Antibody Fv Variants Against a BON Domain Protein

The target is a BON domain protein from Planctomycetota, possibly a single domain of it: MFGNQVSDKDLQRKVDRTMERTGVNSQAKVKARVVNGTVELSGALQYENQRRPILKVIRSIQGVQRVNDLMACPPKPKRTDA

The starting Fv, with its heavy chain (HC) and light chain (LC) each numbered sequentially, is: VH: QVQLQESGPGLVKPSETLSLTCTVSGFSISFGSWHWVRQAPGKGLEWLGVIWSEGDTYYNTPFTSRLTISVDTSKNQFSLKLSSVTAADTAVYYCARQYDSYFDHWGQGTLVTVSS VL: EIVLTQSPDFQSVTPKEKVTITCRASQSVGSRLHWYQQKPDQSPKLLIKHATTLASGIPSRFSGSGSGTDFTLTINSLEAEDAATYYCQQTNYFPFTFGQGTKLEIK

Predicted complex (target, then binder):
Amino acid sequence: MFGNQVSDKDLQRKVDRTMERTGVNSQAKVKARVVNGTVELSGALQYENQRRPILKVIRSIQGVQRVNDLMACPPKPKRTDA
Amino acid sequence: QVQLQESGPGLVKPSETLSLTCTVSGFSISFGSWHWVRQAPGKGLEWLGVIWSEGDTYYNTPFTSRLTISVDTSKNQFSLKLSSVTAADTAVYYCARQYDSYFDHWGQGTLVTVSS
Amino acid sequence: EIVLTQSPDFQSVTPKEKVTITCRASQSVGSRLHWYQQKPDQSPKLLIKHATTLASGIPSRFSGSGSGTDFTLTINSLEAEDAATYYCQQTNYFPFTFGQGTKLEIK
């Protein structure tokens, strides 16, 4: 691995703190895992419009080399069900 | 060199469990998410489900009661079990790796025939 | 679930002609629509990712366009080795779904 030498453990901590601070992990059931400078995002978005802000936040973290977006949005619930 | 290879019995009796394993070589199953897709003879592709490397799964709706996908990181493998099979489950079964949102690697496929 | 409807189901085409295959989604999938090529007795192969981006090693005669619900795969000058079945796939919503396929034959 060439380039940035931030350890995956250190980067994982940065990612976890950022997701907690920005509320990403409470807005959607999304998890992040760092391997070799890549942030792997998995889980379910509640709404598709959450994807872009989440990606922007994660990509802005110093040391993140790549983001592998494995998130998907479940089928929308039917409207107006009580 | 990244390769996925399906393995398992090619013939399964009705009402029994279809069981397949996908062996991954050339990279660690700790990355990405891992999918099963099938194709009945002469028909199109049908997505079955996904497993993330941490073990979480999501299954296509018709299969939620019959399908189990599992991962064995020590063997760099993930597996499929489909219970209570019928002739309608006869298909070529593919494993695939997701990168980003697309499938960048596929296994060669294995035909499973459900027949008495 | 998102239904992807391809058109046509089948087409017999003369070499060097332009071929257009469409994929219509029952609701918007943004740009998370991918195209695969499957030759007889082979596994699918990634052709176009994110509606418009050629996968590595794919000839430039292939192109993709569209977003949202309407997508097009174009083969600008058909070659004999392009005889195959083509599938679109959406990966924006679970379950992931494929179009029913478009089979191209060479005259």

All structures and outcomes here are computed predictions, and none has been tested by experiment.

We take the starting design as our baseline and begin with HC D100→S in CDR-H3. The aspartate forms a hydrogen bond to target N68 through its own backbone. Should this mutation be adopted, the target is predicted to be held about as tightly as before. Serine makes the same bond, as we might expect of a contact that belongs to the main chain. The carboxylate seems to add little in this setting, and the baseline stays as it is.

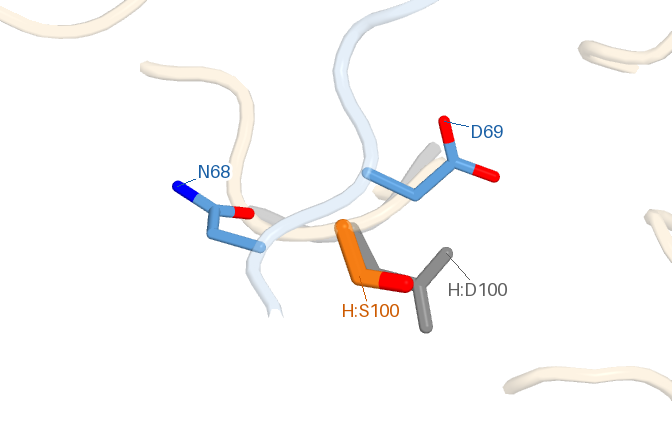
HC D100→S is shown with the old side chain in gray, the new one in orange, and target N68 and D69 in blue. Dashes in these pictures mark polar contacts in a single prediction; some don't hold up in repeat predictions, and the text doesn't count them.

The next variant combines LC R32→N in CDR-L1 with LC F94→E in CDR-L3. The arginine forms a salt bridge with target D69 and lies against target R51, despite their like charges. The phenylalanine rests on target A72 and shares a main-chain hydrogen bond with target C73. Engineered into the baseline, the pair loosens predicted binding. The variant cannot be placed reliably on the target, so its new contacts are unknown. Losing the salt bridge could be responsible, as could putting a charge where a ring covered a nonpolar surface, but we cannot separate the two. Neither mutation is kept.

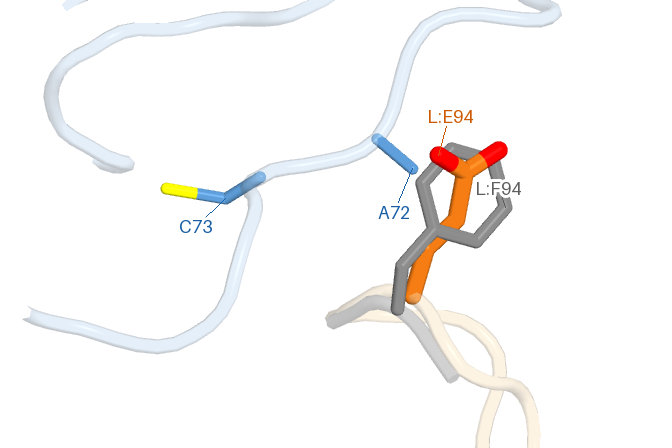
LC F94→E appears beside target A72 and C73, with the variant superimposed on the baseline pose.

Now consider HC S33→P in CDR-H1 together with LC Y93→R in CDR-L3. The serine only grazes target L70, while the tyrosine sits against target C73. Compared with the baseline, this variant produces looser computed binding. Again the position of the antibody is uncertain. Proline may distort its loop, and arginine may be a poor substitute for an aromatic ring, though either mutation alone might account for the loss. We leave both behind.

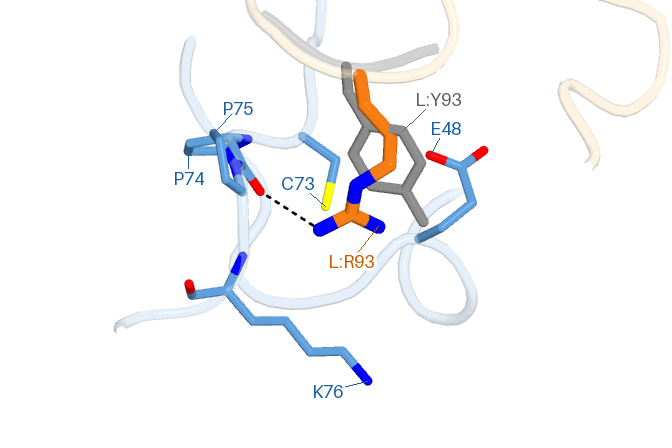
LC Y93→R is drawn with target E48, C73, P74, P75 and K76.

Another pair is HC E54→D in CDR-H2 and LC G30→S in CDR-L1. The glutamate brushes target R33 and S42, and the glycine has no lasting contact with the target. Should both be adopted, the target is expected to be held more tightly. HC D54 now forms a salt bridge with target K31, while LC S30 still makes no consistent contact. The shorter acid plausibly places its charge better for the lysine, but the mutations arrive together, so we cannot credit either alone. Both enter the baseline.

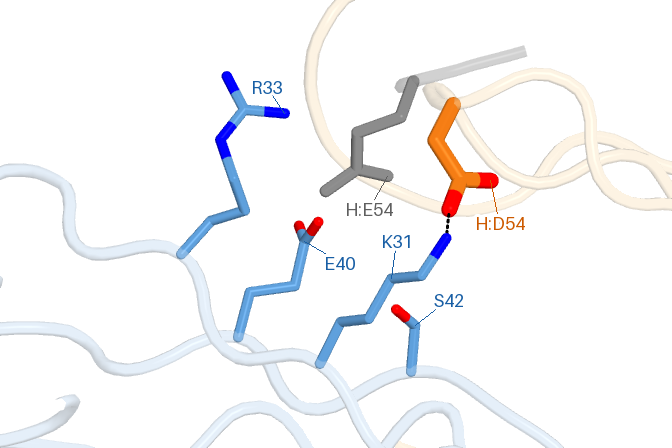
HC E54→D is shown among target K31, R33, E40 and S42.

Back in CDR-H3, HC Q98→V replaces a glutamine that leans on target L70. Built into the baseline, this mutation greatly weakens predicted binding. No dependable arrangement of the complex emerges, so any explanation is tentative. Valine might seem a natural partner for leucine, but it is shorter than glutamine and branches close to the backbone. It may fail to reach target L70, or fail to support the shape of the loop. The glutamine stays.

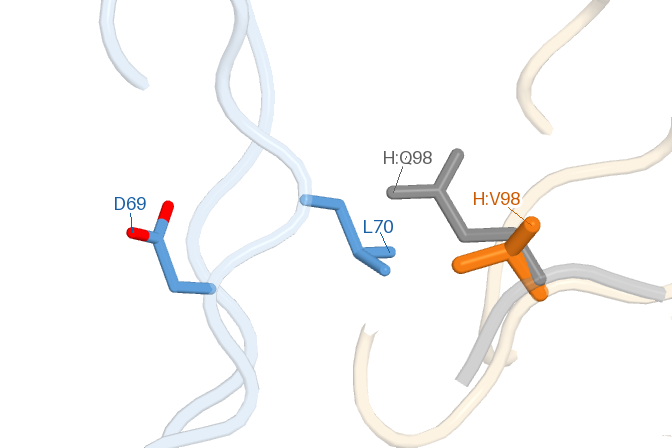
HC Q98→V appears near target D69 and L70, with the variant overlaid on the baseline pose.

HC F31→Y adds a hydroxyl to a CDR-H1 ring that rests against target V35. Set against the baseline, it gives roughly equivalent modelled binding. Tyrosine keeps the contact with target V35 and also lies along target R33. The ring common to both residues probably does the useful work, and the baseline retains phenylalanine.

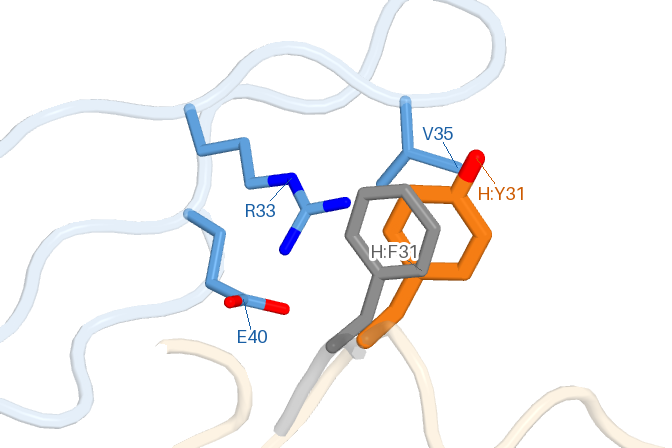
HC F31→Y is drawn with target R33, V35 and E40.

Next comes HC Y99→K in CDR-H3, where the tyrosine lies against target N68. If lysine is adopted, the target is predicted to be held about equally tightly. The new side chain makes only glancing contact with target N68, which suggests that close packing at this spot contributes little. With no clear gain, the mutation is not carried forward.

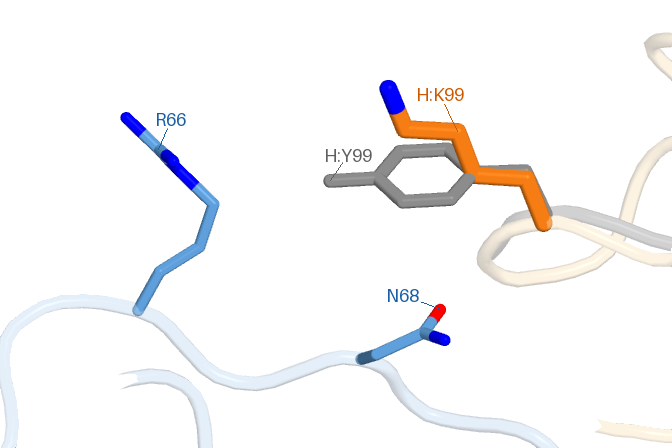
HC Y99→K is shown next to target R66 and N68.

HC S53→Y puts a much larger residue into CDR-H2, where the serine in the current baseline just skims target R33 and E40. Engineered into the baseline, the mutation preserves predicted binding. The tyrosine settles against target R33. There appears to be room for a ring here, but added contact need not bring added benefit. We keep the serine.

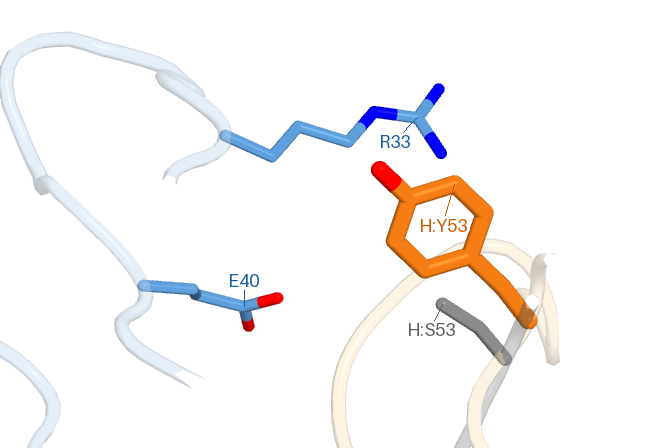
HC S53→Y appears alongside target R33 and E40.

We return to the tyrosine that rests on target N68, this time with HC Y99→H. Compared with the baseline, histidine produces about the same computed binding. Like lysine, it meets target N68 only lightly. Since three quite different side chains fare alike, the position seems permissive. The baseline is unchanged.

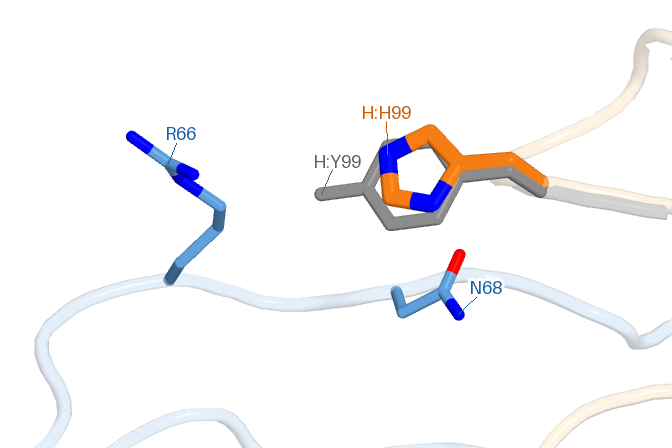
HC Y99→H is drawn beside target R66 and N68.

HC D56→N, in CDR-H2, exchanges an aspartate that forms a salt bridge with target K31 for its neutral amide. Should it be adopted, the target is predicted to be held more tightly. The asparagine has no persistent contact with the target, so the contacts alone do not explain the gain. One possibility is that HC D54 already satisfies target K31, and a second acid nearby costs more in repulsion and lost hydration than it returns. HC N56 joins the baseline.

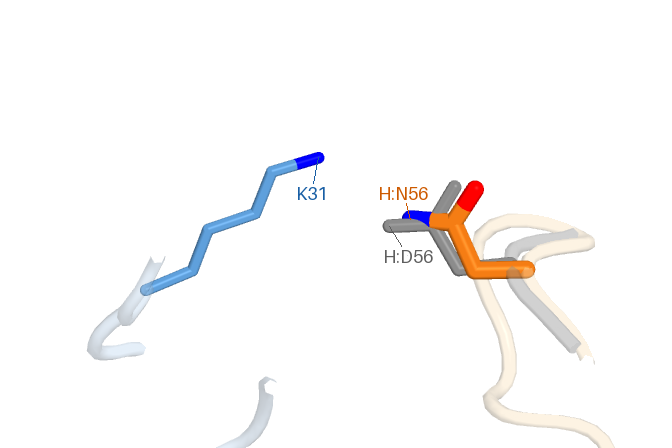
HC D56→N is shown with target K31.

In CDR-L3, LC N92→A trims an asparagine in marginal contact with target E48, R51 and C73. Introduced into the baseline, the mutation leaves modelled binding essentially unchanged. Alanine brushes the same residues, so the amide appears to do little at this stage. The asparagine remains.

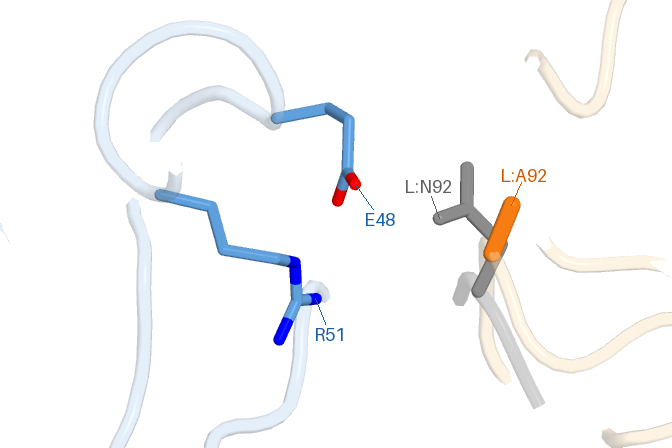
LC N92→A appears near target E48 and R51.

HC S101→G removes the side chain of a CDR-H3 serine that only grazes target D69. Relative to the baseline, it produces tighter predicted binding. The glycine backbone now forms a hydrogen bond with the backbone of target D69. Other residues gain hydrogen bonds too: HC D100 and LC R32 each to the backbone of target D69, and LC N92 to target E48. Glycine takes up little space and allows backbone angles that other residues disfavor, so it probably lets the loop settle closer to this target strand. The mutation is carried forward.

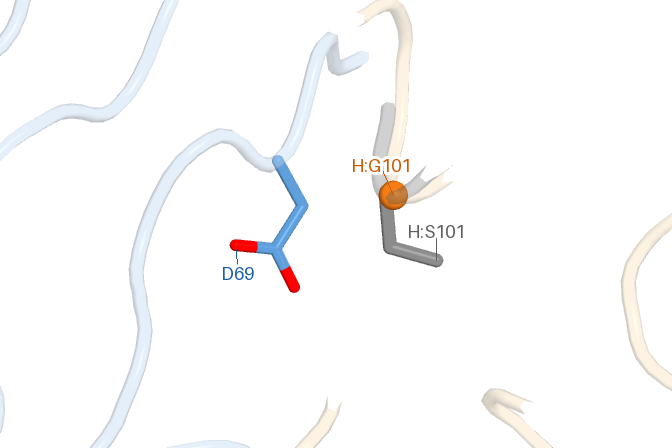
HC S101→G is drawn next to target D69.

HC G32→A adds a methyl group in CDR-H1, where the glycine backbone forms a hydrogen bond to target E40. Should alanine be adopted, the target is expected to be held much as before. The backbone bond survives, and the methyl seems to fit without contributing anything. The baseline keeps glycine.

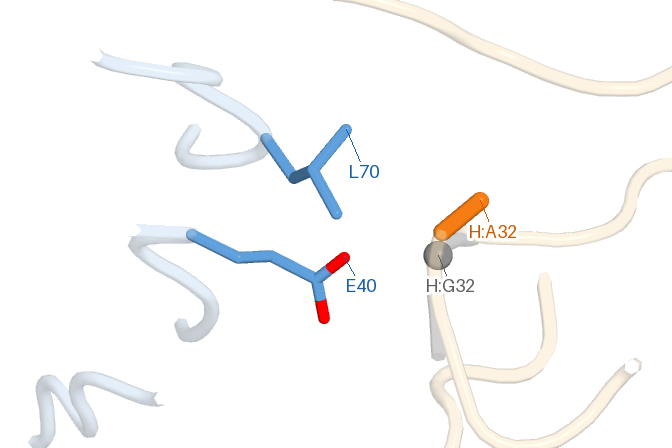
HC G32→A is shown with target E40 and L70.

With HC D100→E we revisit a position whose surroundings have changed. The aspartate still bonds through its backbone to target N68, but now also forms a hydrogen bond to the backbone of target D69, close to that residue's negative charge. Engineered into the baseline, the mutation loosens predicted binding. Glutamate keeps the bond to target N68, lies against that residue and reaches target R66 for a salt bridge, but it loses the bond to target D69. That bond may matter more than an exposed ion pair. This fits the earlier tolerance of serine, which was tried before HC G101 and the new bond were present. We retain the aspartate.

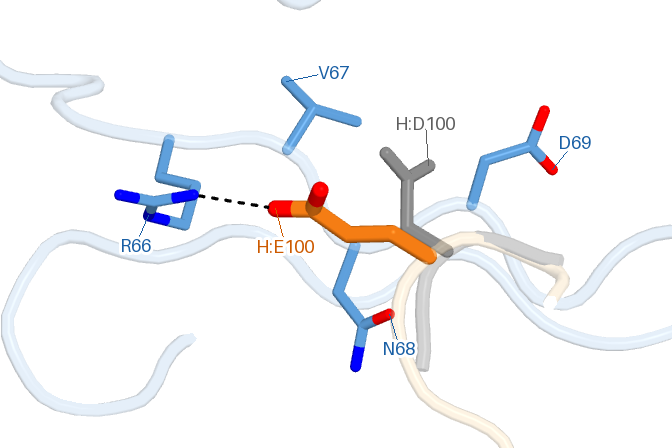
HC D100→E appears along target R66, V67, N68 and D69.

HC W52→F reduces the size of a CDR-H2 aromatic residue that sits on target S42. Compared with the baseline, it produces tighter computed binding. Phenylalanine contacts both target S42 and L70, while elsewhere a backbone hydrogen bond from LC N92 to target R51 is lost. The smaller ring may seat itself better against the nonpolar leucine, enough to outweigh that loss. This mutation is kept.

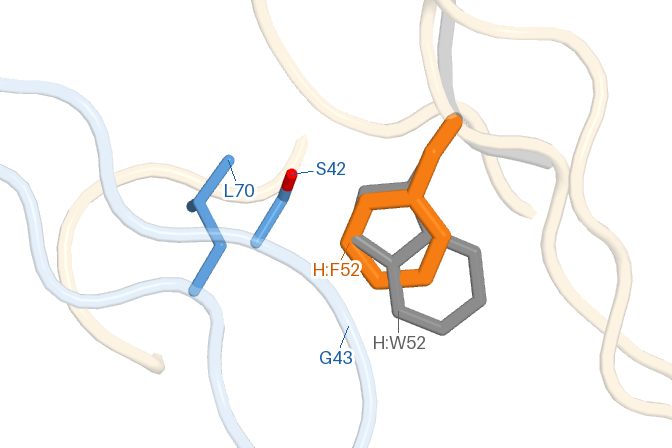
HC W52→F is drawn with target S42, G43 and L70.

The best design overall therefore carries HC W52→F, HC E54→D, HC D56→N, HC S101→G and LC G30→S. It is predicted to bind far better than the starting design, although confidence in its modelled interface is only moderate.

Its sequence is: VH: QVQLQESGPGLVKPSETLSLTCTVSGFSISFGSWHWVRQAPGKGLEWLGVIFSDGNTYYNTPFTSRLTISVDTSKNQFSLKLSSVTAADTAVYYCARQYDGYFDHWGQGTLVTVSS VL: EIVLTQSPDFQSVTPKEKVTITCRASQSVSSRLHWYQQKPDQSPKLLIKHATTLASGIPSRFSGSGSGTDFTLTINSLEAEDAATYYCQQTNYFPFTFGQGTKLEIK

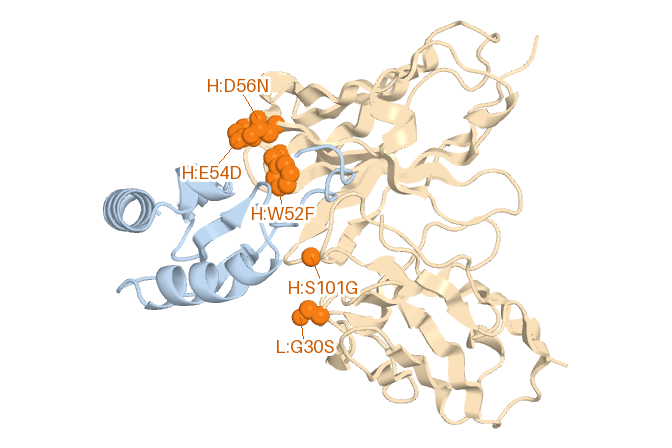
The whole final complex is shown with the target in pale blue, the binder in pale orange, and the side chains that differ from the start as orange spheres.

What, then, does this target want from a binder? The predictions favor a CDR-H3 that lies close along the target stretch from N68 to L70. That means glycine at HC 101 for backbone pairing, the short acid at HC 100 beside it, and glutamine at HC 98 against target L70. In CDR-H2 they favor a compact aromatic ring at HC 52 over target S42 and L70, and a neutral amide at HC 56. Aspartate at HC 54 supplies the partner for target K31, though its benefit is seen only together with LC S30.

Around this center, the backbones of HC S30 and HC G32 bond to target R33 and E40, and either phenylalanine or tyrosine at HC 31 covers target V35. LC R32 pairs with target D69, while the rings of LC Y93, F94 and F96 cover the target loop at A72 and C73. The predictions support keeping this arginine and these rings, with the caution that LC 32, 93 and 94 are changed only in double mutants and LC 96 is never varied.

The substitutions tried at HC 31, 32, 53 and 99 and at LC 92 make little predicted difference. The changes to avoid are valine at HC 98 above all, the longer acid at HC 100 once HC G101 is present, and the pairs LC R32→N with LC F94→E and HC S33→P with LC Y93→R. On this surface, the predictions reward close backbone pairing and well-sized side chains more consistently than additional salt bridges.